# Side-chain swaps in an antibody Fv against a bacterial DUF302 protein

The site on this bacterial DUF302 domain-containing protein posed a problem of polar recognition. Its largely helical surface carried many carboxylates, interspersed with lysines, a histidine and a few nonpolar side chains. An antibody covering such a surface has to replace the water around those charges with suitable partners. All structures and binding changes described here were computed, and none was measured in the laboratory.

Target sequence: MNYAYEEKSTQSFEDTLHTLKEAIADNAFGVLYEVNLKDKITSKGFDFDSNFTVLDVCNPKLAKDFLDKQIEVGYFLPCKVVVYEKDDSVYAGVLKPTILIDMVENHDLMGAAKEVEDILITAVKTAVKAD

Starting Fv: VH: QVQLVQSGAEVKKPGASVKVSCKAFGYTFTSNGMHWVRQAPGQGLEWVGWIHPRLDMTNYAQKFQGRVTMTRDTSISTAYMELSRLRSDDTAVYYCARGRQGRRNLAIWGQGTMVTVSS VL: DIQMTQSPSSVSASVGDRVTIACRASESIETFLNWYQQRPGKAPQLLIYAASKLQSGVPSRFSGSGSGTDFTLTINSLQPEDFATYYCQQYKELPFTFGGGTKLEIK

The predicted pose of the binder on its target:
């Protein structure tokens, strides 16, 4: 898939999510919002039995740098990382900042977007391995 | 193996400054944040602050804000903590510490640097 | 800041005893909790991370449990080398904060 980077985890859903949050924080990103779509869907009375957690993550200094250069980048902020269950396996992934920045056609931002993407990919790679 | 080696003990007078170094071995220095923790004689552990070596971002405990500066030199894989306007209650062992493999579970500690502040 | 309250402040016990140390956070820290052992004159050593995960090289007589705000370190069948000071510490957010410590002494 070209819109996201993801890896299959060797850890449980809960351990993968725990390690992902830890790695994000170690790279100076904060979690601005967290939702488990399973919890949301089932709380409304619909069946959904796979955990899917979405984290909206932000480094405020980096976000300011993007917004100062082009305010419309705000449509794609904060960055999105996920942990989910599929076919008895666990996956962690990141929506690629470089794909999103390409959509605004501002190549001056592509280098910075790649840097953010590499940081978040590294966090995903940390999250999918047991310690 | 990952190892943190700190500079030697310091004796300072009140009002002086101290700069403690922490050299990292066995990991990419910029891949993890570096924490500083102190322990006064006979007392518990107290977090002083943190620096992200790649982003050069810092976060300090409120009581040290304005007196502590954390820096790094990535060319020699070394983190620094400088504490100014020293007073007697700054007498403590100062540790650097980091998580393993991009984690925050402080698994790796330096040996500690004793800073004694006395007149 | 998240406050960590550790109890008891000291415990007297004999070799072979089972000891339990409690740690409470002022707000949920999920499972972002470490336990450390510290011998006099030494740096702290990580025993338990993620509330219940045993650090490599730590004997299986140590265990951790809990989530949210209430956590426990248990030491089964105490050995002479276990007489030290133990600290809990949250790592959910900065500033990191430590419990006040529990000194485990020989009875």
């Amino acid at each position: 898939m070209n819109y996201a980077y993801e890896e299959k985890s060797t850890q449980s859903f809960e351990d993968t999510l725990h390690t992902l949050k830890e790695a994000i924080a170690d790279n100076a990103f904060g979690v601005l919002y967290e939702v488990n779509l399973k919890d949301k869907i089932t709380s409304k009375g619909f069946d959904f039995d796979s955990n899917f957690t979405v984290l909206d993550v932000c480094n405020p200094k980096l976000a300011k740098d993007f917004l100062d250069k082009q305010i419309e980048v705000g449509y794609f902020l904060p960055c999105k990382v996920v942990v989910y269950e599929k076919d008895d396996s666990v996956y962690a992934g990141v929506l690629k900042p470089t794909i999103l920045i390409d959509m605004v056609e501002n190549h001056d931002l592509m280098g910075a977007a790649k840097e953010v993407e590499d940081i978040l990919i590294t966090a995903v790679k940390t999250a999918v391995k047991a310690d | 193996q990952v190892q943190l080696v700190q500079s030697g003990a310091e004796v300072k007078k009140p009002g002086a400054s101290v700069k403690v170094s922490c050299k990292a071995f066995g990991y990419t220095f910029t891949s993890n944040g570096m924490h500083w923790v102190r322990q006064a004689p006979g007392q518990g552990l107290e977090w002083v602050g943190w620096i992200h070596p790649r982003l050069d971002m810092t976060n300090y405990a409120q009581k040290f804000q304005g007196r502590v500066t954390m820096t790094r030199d990535t060319s020699i894989s070394t983190a620094y903590m400088e504490l100014s306007r020293l007073r007697s209650d700054d007498t403590a062992v100062y540790y650097c510490a980091r998580g393993r493999q991009g984690r925050r579970n402080l698994a790796i500690w330096g040996q500690g640097t004793m800073v004694t502040v006395s007149s | 800041d998240i406050q960590m309250t550790q109890s008891p402040s000291s415990v007297s016990a004999s070799v072979g005893d089972r000891v339990t140390i409690a740690c409470r956070a002022s707000e949920s820290i999920e499972t972002f909790l470490n336990w450390y052992q510290q011998r006099p004159g030494k740096a702290p050593q990580l025993l338990i991370y993620a509330a219940s995960k045993l650090q490599s090289g730590v004997p299986s007589r140590f265990s951790g449990s809990g989530s949210g705000t209430d956590f426990t370190l248990t030491i089964n069948s105490l050995q002479p080398e276990d007489f030290a000071t133990y600290y809990c510490q949250q790592y959910k957010e900065l500033p990191f904060t430590f419990g006040g410590g529990t000194k485990l002494e020989i009875k």

Numbering is sequential along each chain. Antibody residues are marked VH or VL, and unmarked residues belong to the target. Each candidate was made from the best design so far, called the parent, and compared with it.

In the starting model, VL lay over D15, H18 and K21. CDR-H3 reached E22 and the C-terminal D131, while CDR-H1 and CDR-H2 covered the stretch from D26 to A28.

## The CDR-L1 edge and the VH loops

VL E30->R, compared with the starting design, was predicted to reduce affinity sharply. The CDR-L1 glutamate had formed a salt bridge with K21 while lying near the like-charged E34. With arginine, the complex could not be modelled reliably, possibly because a long, positive side chain was poorly accommodated beside K21. The swap was discarded.

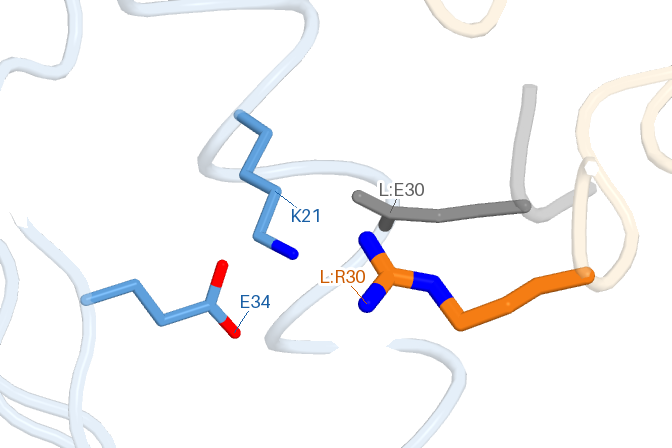
VL E30->R beside target K21 and E34, with the old side chain in gray, the new one in orange and target residues in blue. In every panel, a dashed line is a polar contact in that particular model; the text follows the consensus of the predictions, so the two can differ.

VH M57->E together with VH R104->Q left the modelled hold on the target tighter. In CDR-H2, the methionine had rested against A28, whereas the glutamate hydrogen-bonded to N59 and lay against K61, a plausible setting for an acidic group. In CDR-H3, glutamine kept the backbone hydrogen bond to E22 and the packing with E22 and D26, but no longer reached A25.

Elsewhere, VH H52 gained contact with A28 and VH L55 with I119, while backbone hydrogen bonds from VH N105 to E22 and from VL T31 to H18 disappeared. This comparison could not divide the credit between the swaps, and both passed into the new parent.

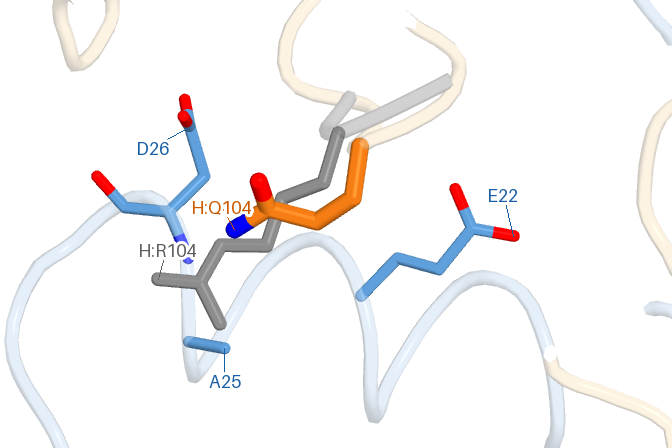
VH R104->Q with target E22, A25 and D26.

## CDR-L2 and the target's C-terminus

VL K53->S weakened predicted binding and was not kept. The CDR-L2 lysine had paired with D15, whereas serine made no lasting contact, and VL F32 also lost its packing against E22. The aspartate probably needed a partner with both positive charge and reach, and serine offered neither.

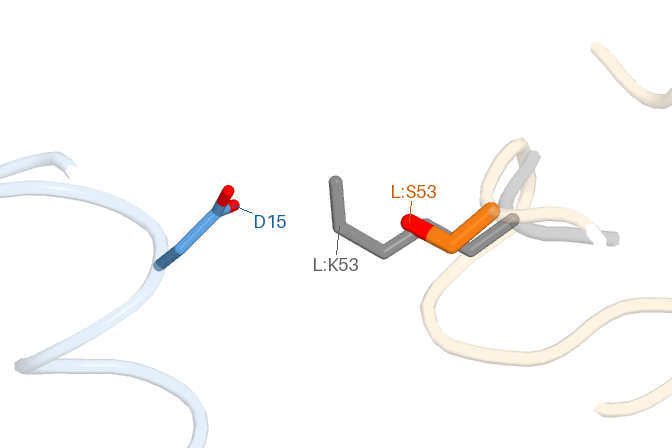
VL K53->S with target D15.

In models of the complex, the VH Q101->Y variant bound about as favorably as the parent. Glutamine had only grazed T126 and D131, while tyrosine lay against D131 and hydrogen-bonded to T126 through its backbone. Nearby, VH R103 gained a salt bridge with E22 but lost its hydrogen bond to the K129 backbone. These changes may have offset one another, and the parent was retained.

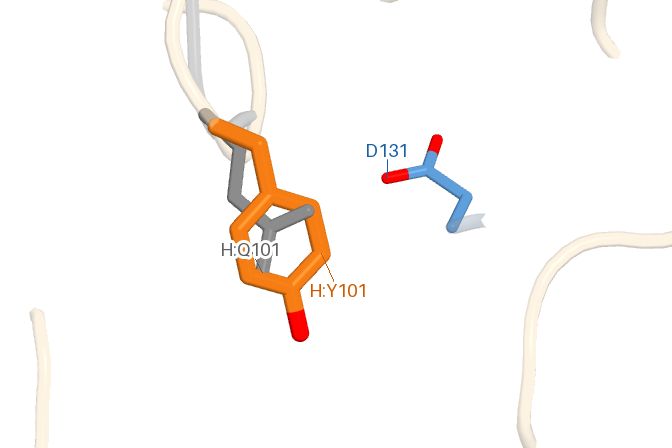
VH Q101->Y with target D131.

Introducing VL A50->L brought a steep decline in computed binding. The alanine had sat at the edge of contact with H18, and the leucine variant gave no dependable structure of the complex. A light contact need not mean spare room, and the branched side chain probably crowded the target helix. Alanine stayed.

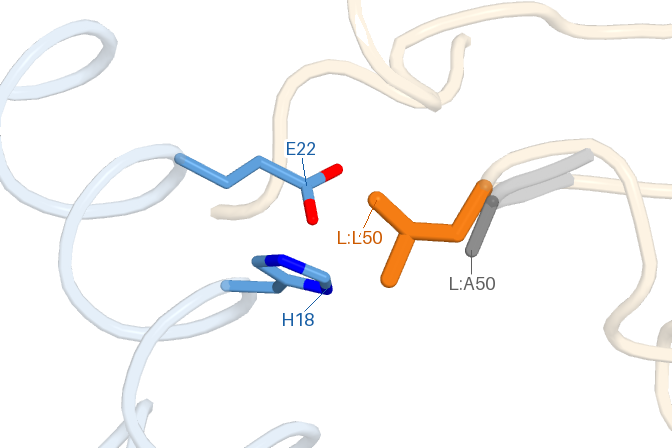
VL A50->L with target H18 and E22.

## The CDR1 loops and the VL framework

VL E30->D yielded a binder predicted to be roughly equivalent to the parent, and was not adopted. The shorter acid lost the K21 salt bridge and had no persistent partner. VL T31 regained its backbone hydrogen bond to H18, while VH N32 lost a hydrogen bond to D26. The salt bridge therefore appeared dispensable, which suggested that the earlier arginine had done harm through its own charge or bulk.

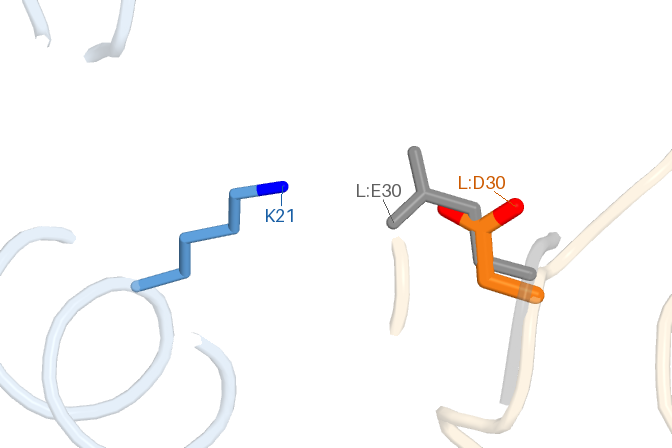
VL E30->D with target K21.

VH N32->L combined with VH Q101->Y was predicted to lower affinity relative to the parent. The tyrosine repeated its contacts with T126 and D131. Leucine, which has no polar side-chain group, replaced the asparagine's hydrogen bond to D26 with a glancing contact, and VH H52 lost its bond to the D26 backbone. Because the tyrosine alone had been about neutral, leucine was the likelier cause. Neither swap was kept.

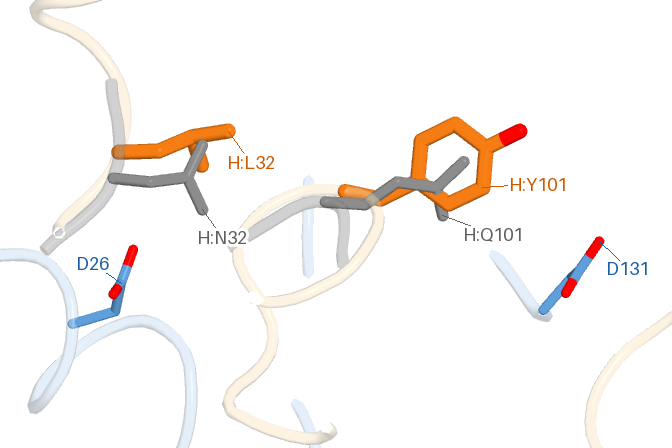
VH N32->L and VH Q101->Y with target D26 and D131.

VL Y49->H made the Fv's predicted grip on the target tighter. In the parent, this framework tyrosine had only brushed D131. Histidine instead hydrogen-bonded to E22, although VL F32 lost its contact with that residue. The smaller ring apparently placed a hydrogen-bond donor where the carboxylate could use it. This candidate became the parent.

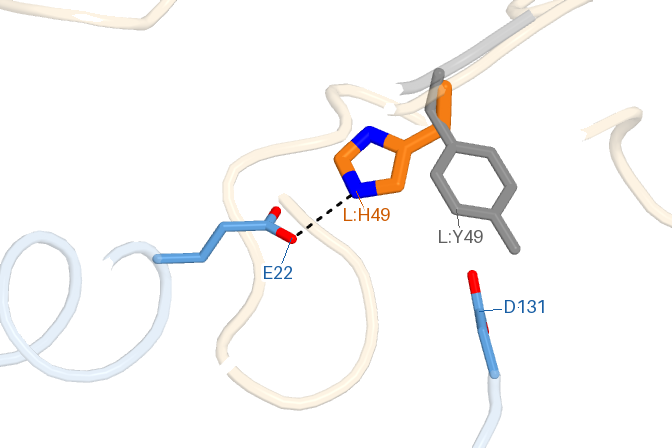
VL Y49->H with target E22 and D131.

## The CDR3 loops and their neighbors

VH G33->S with VL Y91->R greatly weakened modelled binding. The glycine backbone had hydrogen-bonded to D26, and the CDR-L3 tyrosine had bonded to H18 while lying against H18 and E22. No trustworthy arrangement emerged for the variant, so this candidate alone could not show which swap was responsible. Both were dropped.

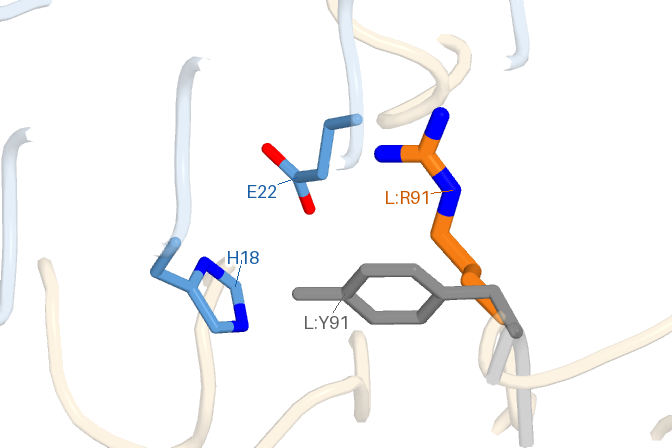
VL Y91->R with target H18 and E22.

In the calculations, the VH G102->L variant bound far less favorably than the parent and was set aside. Glycine had lain just within reach of E22, A23, D26 and T126, and the variant could not be placed with confidence. There may have been no room for a large side chain, or CDR-H3 may have needed a backbone shape that glycine adopts most easily.

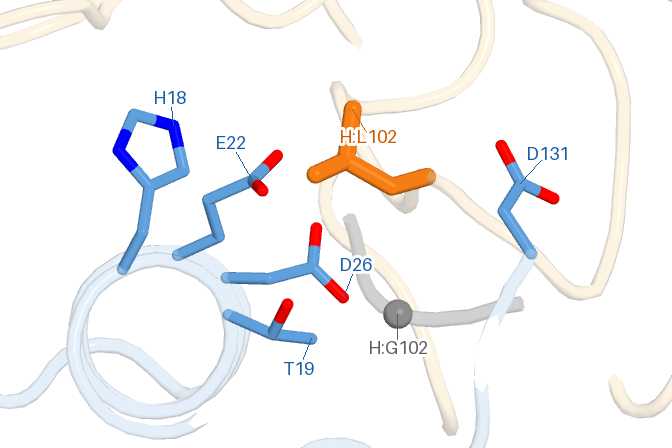
VH G102->L, superimposed on the parent's pose, with target H18, T19, E22, D26 and D131.

Introducing VH R100->G produced a decline in predicted binding. The arginine had formed a salt bridge with D131, and glycine made no stable contact in its place. Loss of this charge pair was the simplest explanation, although a more flexible loop could have contributed. Arginine was retained.

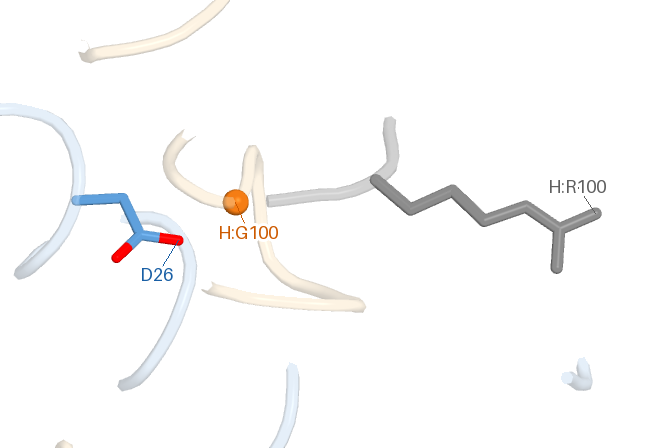
VH R100->G, with the parent superimposed on the variant's pose, near target D26.

VH G102->P and VL H49->Y, applied together, yielded a much looser binder in the prediction, and both were rejected. Glycine had lightly contacted the helix around E22, and histidine had hydrogen-bonded to E22 itself, but no reliable model showed what replaced these contacts. The tyrosine undid an earlier gain, and proline probably distorted a position that had already failed to accept leucine. Their shares of the loss were not separated.

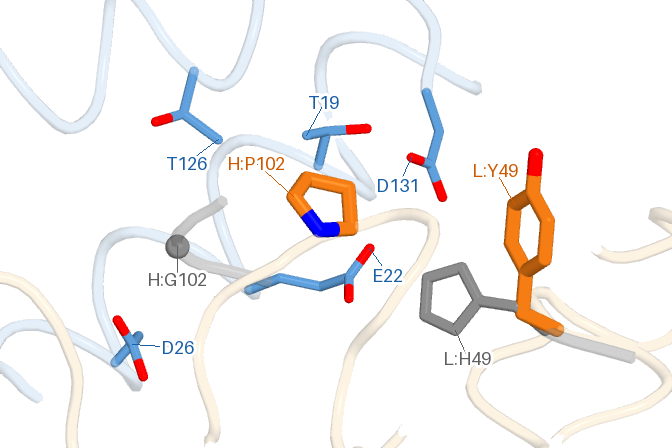
VH G102->P and VL H49->Y, superimposed on the parent's pose, with target T19, E22, D26, T126 and D131.

## The VH rim and the central helix

VH S31->F with VH L55->Y was predicted to cut affinity far below the parent's. Serine had skimmed D26, and phenylalanine only skimmed D26 and N27. Tyrosine kept the leucine's contact with I119 and added A28, which VH H52 in turn lost, while VH Q104 gained A25. These modest changes did not explain so large a loss, and neither ring could be blamed alone. The parent stood.

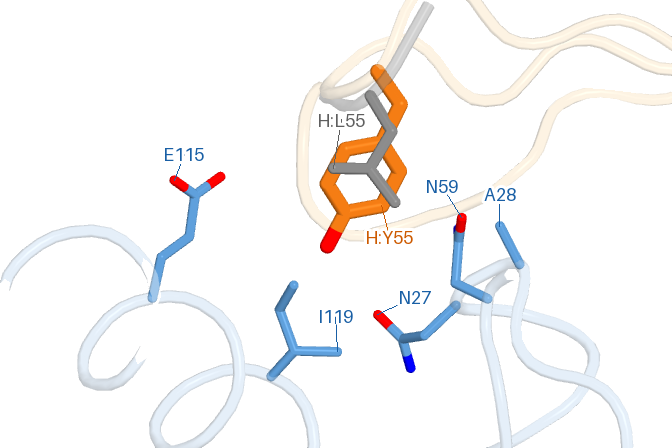
VH L55->Y with target N27, A28, N59, E115 and I119.

VL Y91->R on its own left the computed hold much looser and was discarded. The complex again lacked a credible structure, so this swap was sufficient to account for the earlier paired loss, and the effect of VH G33->S remained unknown. A flexible, charged chain presumably could not reproduce the tyrosine's combination of ring packing against H18 and E22 and hydrogen bonding to H18.

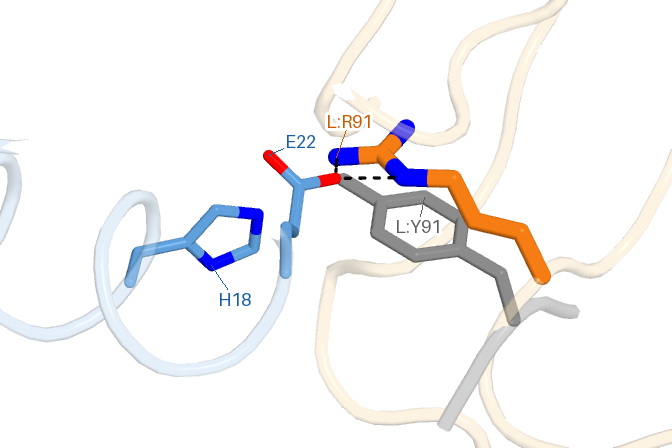
VL Y91->R with target H18 and E22.

VH R103->K severely weakened predicted binding despite conserving the charge. Arginine had nestled against T19, E22 and D131, with hydrogen bonds to T19 and the K129 backbone. The lysine variant had no well-defined placement. The broad, flat guanidinium group, which can donate hydrogen bonds in several directions, probably linked the helix and the C-terminal tail in a way that an amine could not. Arginine stayed.

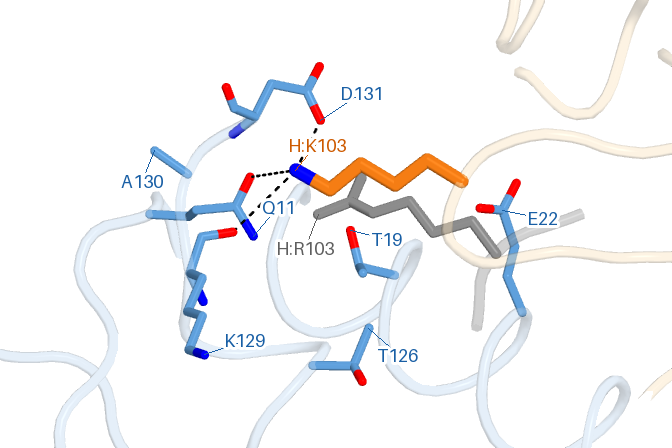
VH R103->K with target Q11, T19, E22, T126, K129, A130 and D131.

In the modelled complex, the VH Q104->R variant bound less favorably than the parent, so glutamine was kept. Arginine preserved the contacts with E22, added packing against A25 and D26, and hydrogen-bonded to the A25 backbone. VH N105 regained its backbone bond to E22 and VL H49 reached D131, while VH H52 lost A28. The richer contacts did not explain the decline. The reversal did suggest that glutamine had contributed to the earlier paired gain.

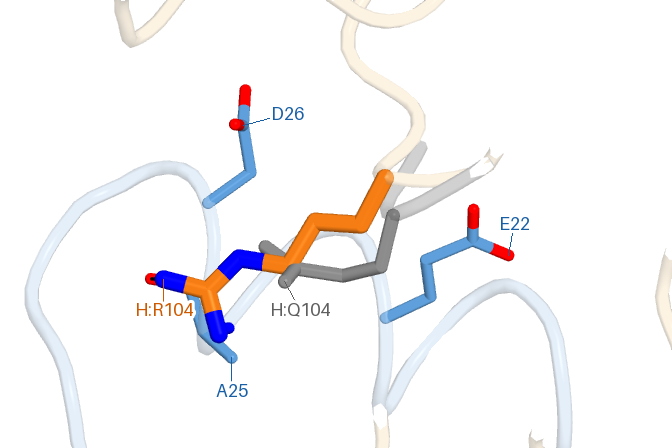
VH Q104->R with target E22, A25 and D26.

Introducing VH H52->Q gave an improvement in predicted binding, and the swap was carried forward. Glutamine lay against N27 and A28 just as histidine had, and nearby VH E57 gained contact with A28. The flexible amide may have let CDR-H2 settle more comfortably, although the contacts at the swapped position offered no explanation by themselves.

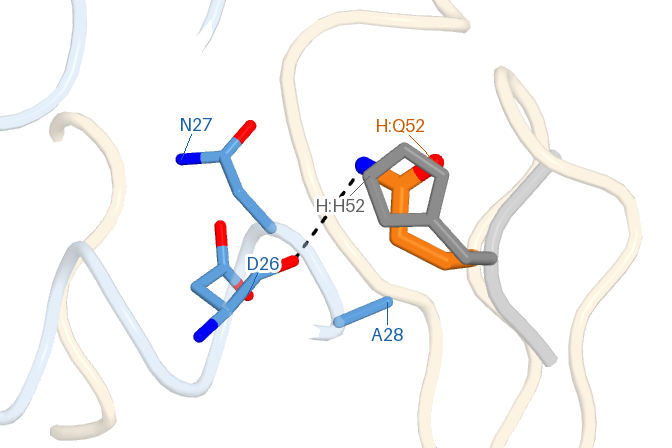
VH H52->Q with target D26, N27 and A28.

## The interface as a whole

The best design carried VH H52->Q, VH M57->E, VH R104->Q and VL Y49->H. It was predicted to bind far better than the starting Fv, and its interface was modelled with confidence.

Final Fv: VH: QVQLVQSGAEVKKPGASVKVSCKAFGYTFTSNGMHWVRQAPGQGLEWVGWIQPRLDETNYAQKFQGRVTMTRDTSISTAYMELSRLRSDDTAVYYCARGRQGRQNLAIWGQGTMVTVSS VL: DIQMTQSPSSVSASVGDRVTIACRASESIETFLNWYQQRPGKAPQLLIHAASKLQSGVPSRFSGSGSGTDFTLTINSLQPEDFATYYCQQYKELPFTFGGGTKLEIK

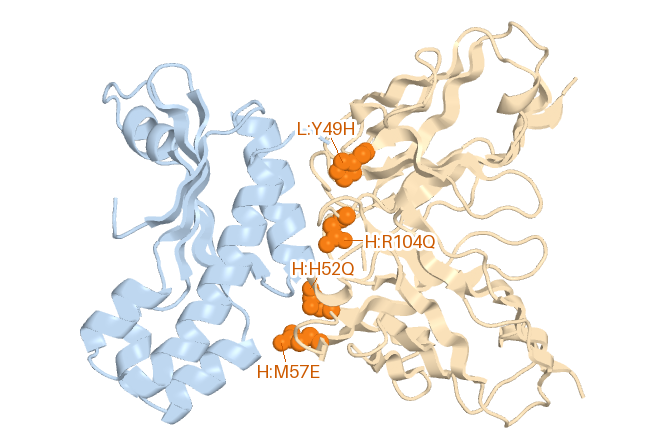
The final complex, with the target in pale blue, the Fv in pale orange and the side chains that differ from the start as orange spheres.

The predictions favored a binder that met the target's acids with well-placed partners. These were VH R100 at D131, VL K53 at D15, and specifically arginine at VH 103, between the helix and the tail. Around H18 and E22, they favored tyrosine at VL 91 and a compact hydrogen-bond donor, histidine, at VL 49. D26 appeared to prefer a polar neighbor at VH 32. Neutral glutamines were favored at VH 52 and VH 104, so an acidic surface did not reward positive charge everywhere. VH E57 fitted beside N59 and K61, although it was never tested alone.

The models also favored keeping VL A50 small, VH G102 as glycine and either acid at VL 30. They argued against arginine at VL 30 or VL 91, against placing aromatic rings at VH 31 and VH 55 together, and against adding contacts for their own sake.